Single-residue swaps in a minibinder against a Bradyrhizobium restriction system protein

The target is a restriction system protein from Bradyrhizobium.

Target sequence: MKLKEELPWSDPEKAARRLIKYAQEFKPTQDGRIYVEVLNRPFIDQDKATPAQYTAGMKCAKDRGWLEPMHESGTFTRITEAGRQVEPFKDEGAS

Starting minibinder sequence: GYYFDVRIRLKTSRYEDGDRVKIVHKTMNGDKIIKTQSKVFTIKKGKPSVTLAARFKVPKLKKSPNNNYYYVILVKFEDEDIVSGVARFPIKQ

Computed backbone of the complex, before any changes:
């Protein structure tokens, strides 16, 4: 979205809640693994967040215990029970 | 030996001039890291996009039904993987 208005993603908590939205919507497959493209692709490409906003949002989500630390490979995380309970940052008008 | 070539295109509007982005190549066996290599790039905002290109040396790997070798490519900014799509590439021998 190319609006001149400030997108909410400059607030790390709102960015984290948006990332959690994608994590909650993801259909778990192998062992609950959430590969990073499930999060960074929609957030950066579709939501038009900057790389810095993604980094701050991920740090916030991990600090809050909503996502596990990244696997040492760097390729996946998992949503925690706390993360499943988070009120996500939804699209306007979405149900 | 073998080589793995990576080309990643980034929109410069998403960065500041002088920002550093790292391409990380990992050779994996299942969940174990065999080798990690990286190359750092500095973003210049003179054009709407920039292509980051790197060539990584990869080892010859023994074929075995007990091994699950693959490559991982990550593009990192401030220690988070930021590019759409972390690519996993099965290794053919």
């Amino acid at each position: 979205m190319k609006l001149k208005e400030e997108l909410p993603w400059s607030d790390p908590e709102k960015a984290a809640r948006r990332l959690i939205k994608y994590a909650q919507e993801f259909k778990p497959t192998q062992d609950g693994r959430i590969y990073v493209e499930v999060l960074n692709r929609p957030f950066i490409d579709q939501d038009k967040a900057t790389p810095a906003q993604y980094t701050a949002g991920m740090k916030c989500a991990k600090d809050r215990g909503w996502l596990e630390p990244m696997h040492e490979s760097g390729t996946f995380t998992r949503i925690t029970e706390a993360g499943r309970q988070v009120e996500p940052f939804k699209d306007e008008g979405a149900s | 030996g073998y080589y793995f070539d990576v080309r990643i295109r980034l929109k410069t509007s998403r960065y500041e001039d002088g920002d550093r982005v790292k391409i990380v190549h990992k050779t994996m066996n299942g969940d174990k890291i065999i080798k990690t290599q990286s190359k750092v790039f500095t973003i210049k905002k003179g054009k709407p996009s920039v292509t980051l290109a790197a060539r990584f040396k990869v080892p010859k790997l023994k074929k075995s039904p007990n091994n699950n070798y693959y490559y991982v490519i990550l593009v990192k900014f401030e220690d988070e993987d930021i590019v759409s799509g972390v690519a996993r590439f099965p290794i053919k021998q």

Every structure described here, and every gain, loss or lack of change in binding, is a computational estimate rather than a measurement.

The first trial makes the swap E80R in a loop of the starting design, which cannot be placed reliably on the target, so E80 has no assignable contacts. If E80R is introduced, binding is predicted to weaken. The variant's placement is also uncertain, leaving the cost of this charge reversal unexplained. The starting sequence remains the working design.

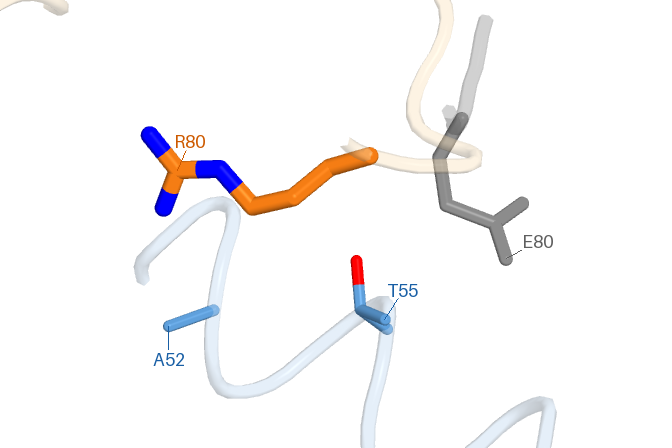
E80R near target A52 and T55, with the old binder laid onto the new pose, the old side chain in gray, the new one in orange and target residues in blue. In every panel, a dashed line is a polar contact in that particular model; the text follows the consensus of the predictions, so the two can differ.

F77T replaces an aromatic residue in binder strand 5, likewise without assignable contacts, with a small polar one. Predicted binding stays about level. T77 makes no consistent contact with the target, and the working design keeps F77.

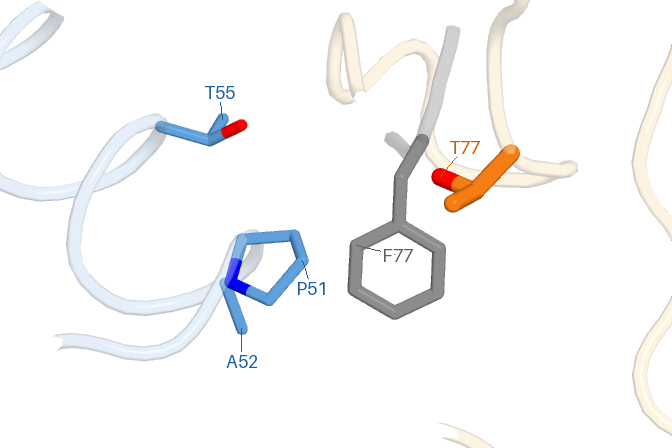
F77T with target A52, P51 and T55.

I33V shortens a side chain in binder strand 3 whose partners in the starting design are unknown. The model rates this variant a better binder. V33 rests against target E72 and S73. The smaller side chain may fit more easily beside this target loop, although there is no reliable earlier pose for comparison. I33V enters the working design.

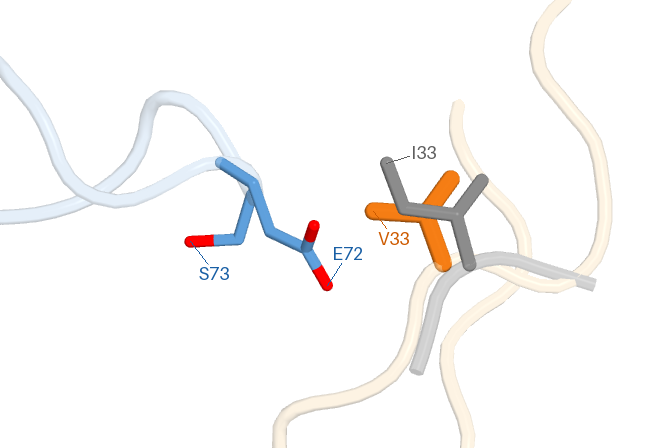
I33V with target E72 and S73.

D31Q removes the charge from a binder loop residue that forms a salt bridge with target R33 and touches target H71. Binding after D31Q is predicted to be much weaker, and the binder no longer has a well-defined position on the target. Glutamine can form hydrogen bonds but cannot balance the arginine's charge, which suggests that the ion pair helps anchor the complex. D31 stays.

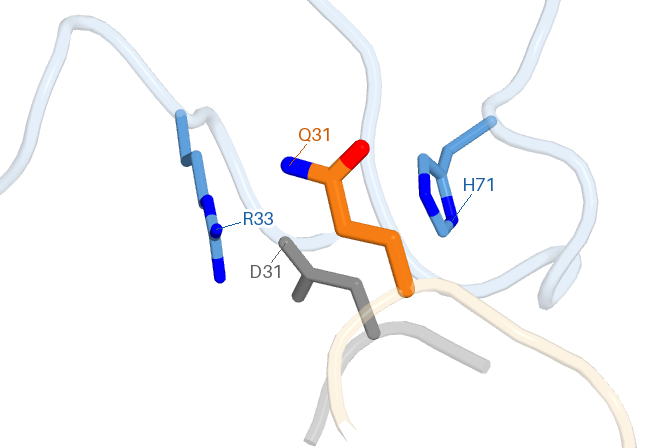
D31Q with target R33 and H71.

In binder strand 6, R88I replaces an arginine that lies against target Y35. If this swap is made, binding is expected to weaken sharply. The model again fails to settle on a pose. A short, branched isoleucine probably cannot reproduce the reach or the flat, charged tip that arginine offers an aromatic ring. The working design retains R88.

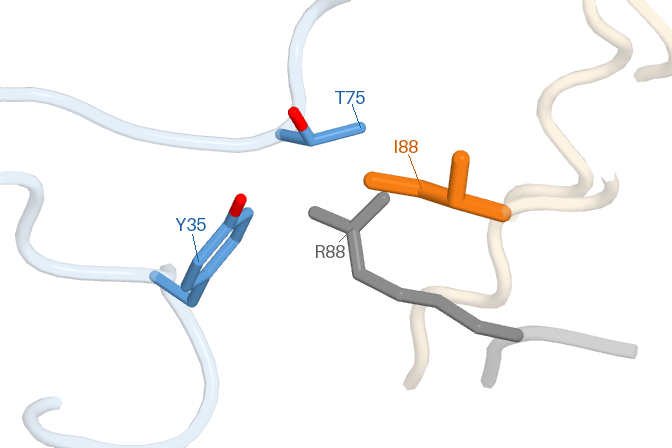
R88I with target Y35 and T75.

F77Y adds a hydroxyl to the binder's strand 5 phenylalanine, which in the working design contacts target P51 and A52 and makes a backbone hydrogen bond to target T55. Predicted binding goes up by a large margin. Y77 keeps the packing against P51 and A52. Binder D81 now meets target Y54 and forms a salt bridge with target K62, and binder I82 reaches target V36, while binder K26 releases target E72 and S73. The benefit may come from better seating of the loop after strand 5, since the hydroxyl has no evident partner in this model. F77Y is carried forward with I33V.

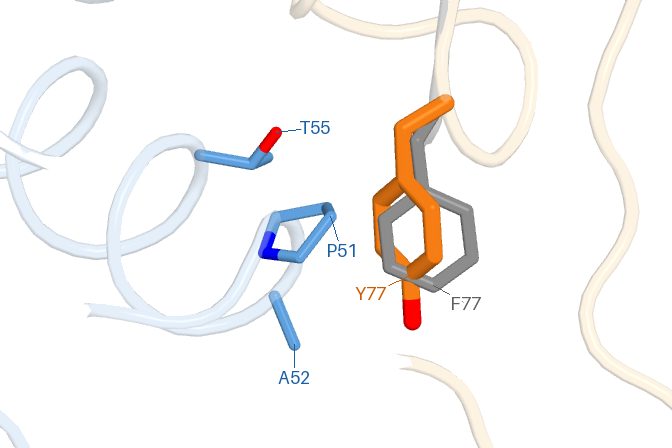
F77Y with target P51, A52 and T55.

V83P puts proline at a binder loop position where valine touches target I44, P51 and Y54. The change is modelled as roughly neutral. The pose shifts, and P83 trades that packing for a backbone hydrogen bond to target Y54. Binder R14 moves away from target K48 to pair with target D45, and binder K26 regains target E72 and S73, but binder V33 and D81 lose target S73 and Y54, respectively. Gains and losses plausibly cancel, and V83 is kept.

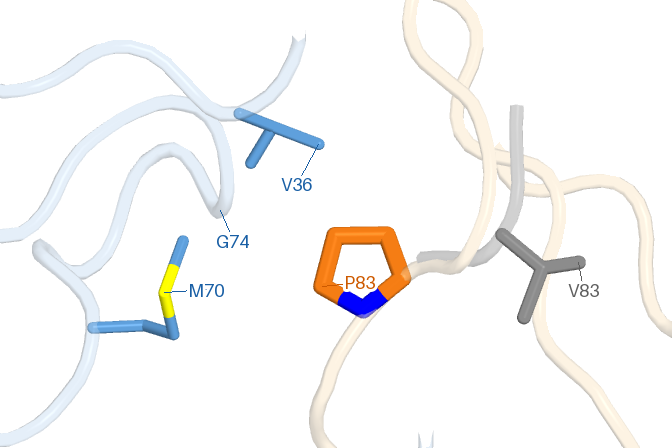
V83P with target V36, M70 and G74, the old binder superimposed on the new pose.

K32L makes a hydrophobic residue of a lysine in binder strand 3 that only grazes target E72. Computed binding after the swap is much weaker. L32 finds no lasting partner, and the binder shifts, so that its D81 loses target Y54 and K62 and its I82 loses target V36. Lysine's attraction to the acidic E72 may help orient the binder, but so faint a contact does not readily explain the size of the loss. K32 remains.

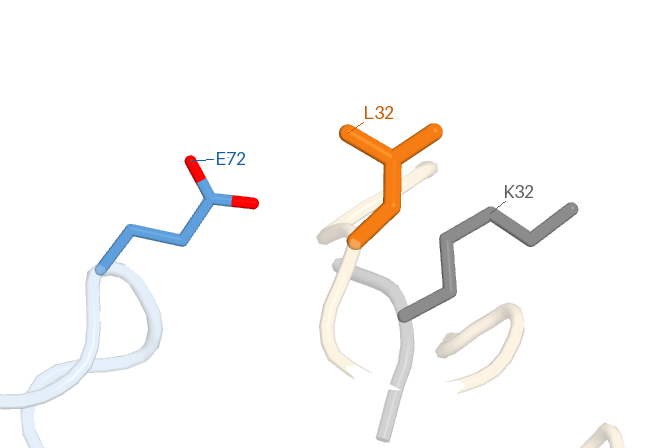
K32L with target E72.

R14H alters a binder loop arginine that hydrogen-bonds to the backbone of target K48 and A49 and lies against K48 despite their like charges. If histidine is introduced here, binding is predicted to weaken. H14 touches target P51 instead, and binder V83 loses contact with target Y54. The ring may disturb nearby packing, though the contacts do not establish a cause. The swap is not adopted.

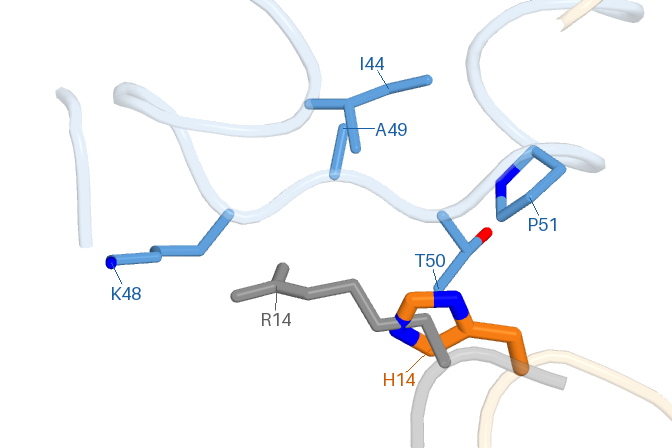
R14H with target I44, K48, A49, T50 and P51.

Y77N substitutes a short amide for the binder tyrosine that sits against target P51 and A52. Predicted binding goes down steeply. N77 touches and hydrogen-bonds to target T55, but the packing on P51 and A52 is gone, and binder E80 and I82 lose target T55 and T75, respectively. A new polar contact appears to be poor compensation for a ring covering these nonpolar helix residues. Y77 stays in the working design.

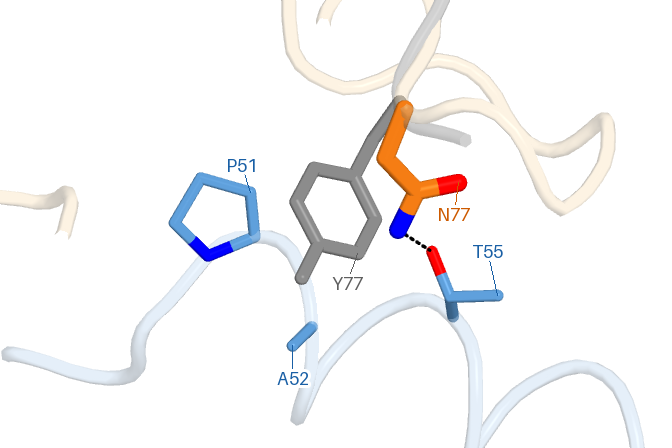
Y77N with target P51, A52 and T55.

R14Q returns to the binder arginine that contacts the backbone of target K48 and A49, this time with a flexible, neutral side chain. The model points to an essentially neutral change. Q14 gives up those hydrogen bonds and touches target P51, as histidine does. The bonds therefore seem dispensable, perhaps because repulsion from K48 disappears with them. Unlike histidine, glutamine leaves binder V83 on target Y54, which may account for the difference. R14 is retained.

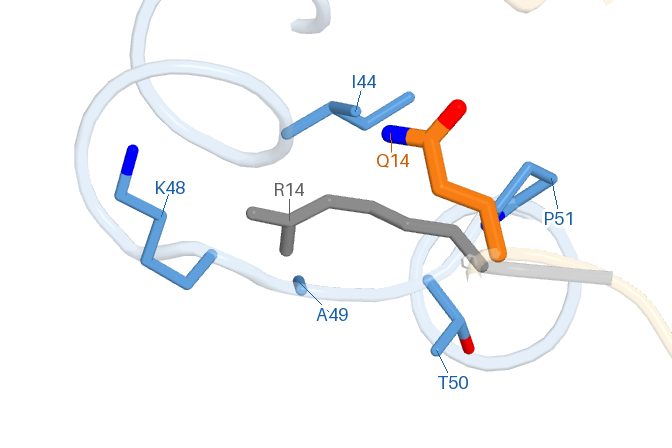
R14Q with target I44, K48, A49, T50 and P51.

D31K reverses the charge of the binder loop aspartate paired with target R33. Binding after D31K is expected to be far weaker. The salt bridge disappears, K31 lies against target E72, and in the shifted pose binder D81 loses target Y54 and K62. Together with D31Q, this suggests that the position needs a negative charge facing R33. The working design is unchanged.

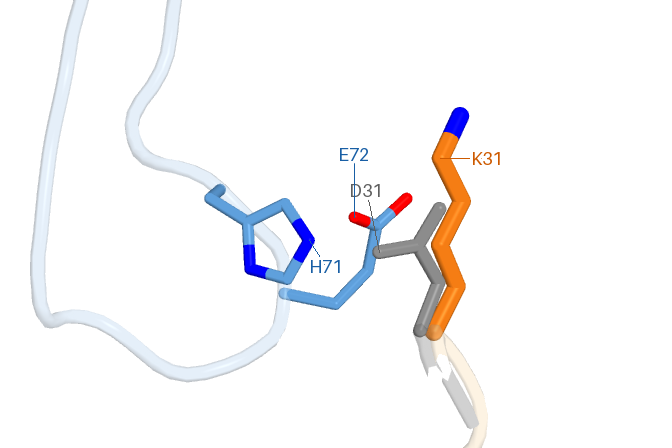
D31K with target H71 and E72, the old binder superimposed on the new pose.

I82L moves the branch point of a binder loop residue that contacts target V36 and T75 and makes a backbone hydrogen bond to target N40. If leucine takes this position, modelled binding weakens greatly. L82 touches target Y54 in place of those partners, and its neighbor D81 loses Y54. The two side chains are similar in size and hydrophobicity, so isoleucine's shape, branched close to the backbone, is probably what matters. I82 is kept.

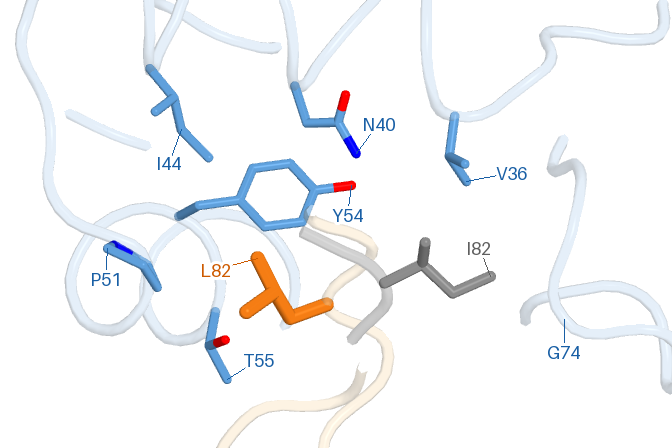
I82L with target V36, N40, I44, P51, Y54, T55 and G74.

V86R places a long, charged side chain in binder strand 6, where valine rests on target E37 and T75 and makes a backbone hydrogen bond to E37. Predicted binding drops sharply. R86 forms a salt bridge with E37 and touches target Y35, but the backbone bond is lost and the pose shifts, pulling binder D81 from target Y54 and K62 and binder I82 from target V36. Making room for arginine apparently costs more than the ion pair returns. V86 stays.

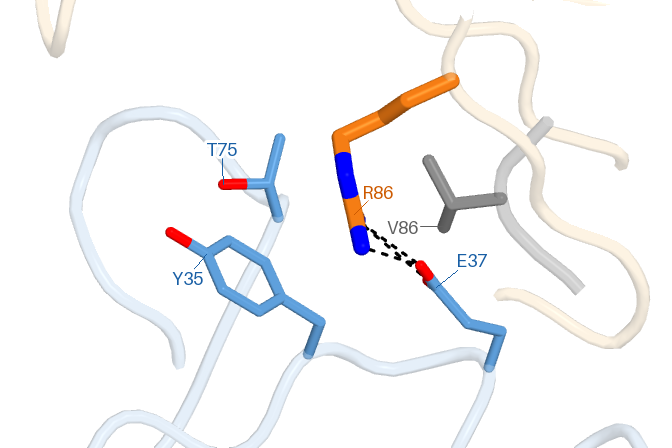
V86R with target Y35, E37 and T75, the old binder superimposed on the new pose.

Y77R exchanges the binder ring on target P51 and A52 for a side chain that is also large, but flexible and charged. The variant is predicted to be a much worse binder. R77 holds no stable contact with the target, and binder D81 and I82 lose target Y54 and V36, respectively. Size alone thus seems insufficient on this nonpolar patch. The working design keeps Y77.

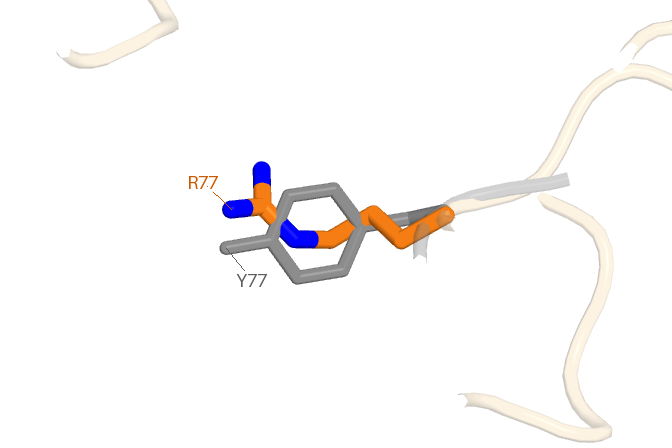
Y77R, with the old binder superimposed on the new pose and no target residue near enough to draw.

M28F replaces a methionine in binder strand 2 that just brushes target S73. Computed binding after M28F is weaker. F28 makes fuller contact with S73 and no other contacts change, so they do not explain the decline. A rigid ring may simply be a poor match for this small polar loop residue. M28 remains.

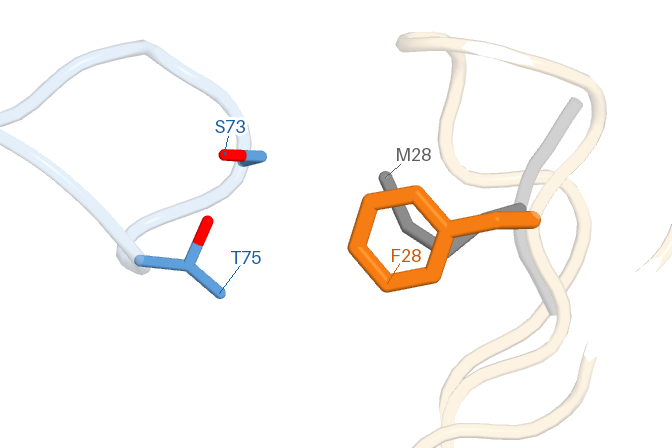
M28F with target S73 and T75.

S84F enlarges a serine in binder strand 6 whose contact with the target is a backbone hydrogen bond to N40. If S84F is introduced, binding is predicted to improve. F84 preserves that bond and adds packing against target P51 and Y54. Binder R14 leaves target K48 for a salt bridge with target D45, and binder K26 engages target E72 and S73, while binder V33 and D81 lose target S73 and Y54, respectively. The same peripheral changes accompany the neutral V83P, so the ring's own packing is the likelier source of the gain. S84F joins the working design.

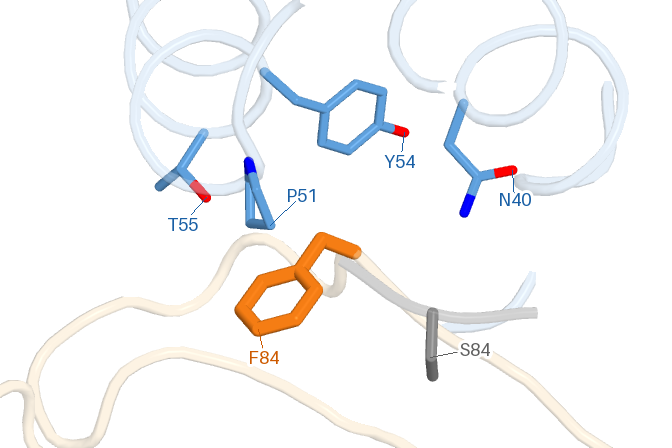
S84F with target N40, P51, Y54 and T55, the old binder superimposed on the new pose.

Y77N is tried again with F84 present, where binder Y77 both packs against target P51 and A52 and hydrogen-bonds to the A52 backbone. Predicted binding goes down by a large margin. N77 only skims target A52 and T55, and binder E80 loses its packing against target K59. Although F84 also touches P51, it appears unable to stand in for the tyrosine, and Y77 is retained.

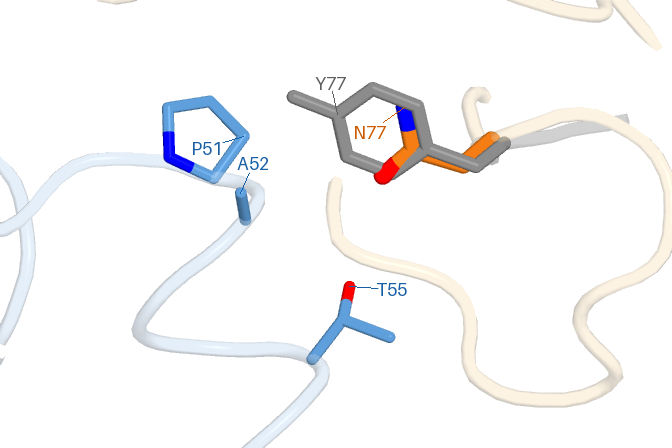
Y77N in the F84 background, with target P51, A52 and T55.

The best design overall carries I33V, F77Y and S84F. It is predicted to bind far better than the starting design, and its interface is modelled with confidence.

Final minibinder sequence: GYYFDVRIRLKTSRYEDGDRVKIVHKTMNGDKVIKTQSKVFTIKKGKPSVTLAARFKVPKLKKSPNNNYYYVILVKYEDEDIVFGVARFPIKQ

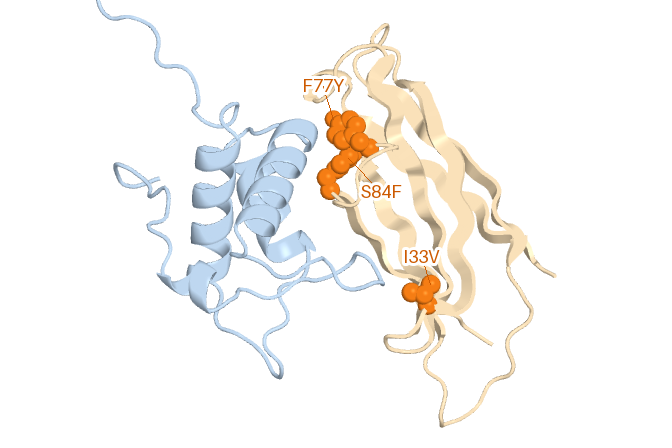
The whole final complex, with the target in pale blue, the binder in pale orange and the side chains that differ from the start as orange spheres.

Against this target, the predictions favor a binder that covers the helical surface around target P51, A52 and Y54 with aromatic side chains. Tyrosine is the best residue tried at binder position 77, where it packs and, in the final model, hydrogen-bonds to the target backbone. Phenylalanine at binder position 84 extends the covered surface while keeping the backbone bond to target N40. Compact side chains branched near the backbone are preferred at other binder positions: isoleucine at 82, which in the final model lies against target Y54, T55 and M58, valine at 86 against target V36 and E37, and valine at 33 beside target E72.

The predictions also favor complementary charges, most clearly binder D31 opposite target R33, along with binder R88, which pairs with target E37 in the final model. Binder E80, which pairs with target K59, and binder K32 are also worth keeping, although the reasons are less certain. Binder position 14 tolerates glutamine and position 83 proline, with no predicted gain. The changes to avoid in the binder are neutralizing or reversing D31, reversing E80, replacing Y77 with asparagine or arginine, and introducing leucine at 32 or 82, isoleucine at 88, histidine at 14 or phenylalanine at 28. Arginine at 86 is also disfavored: its new salt bridge comes with a displaced binder and much weaker predicted binding.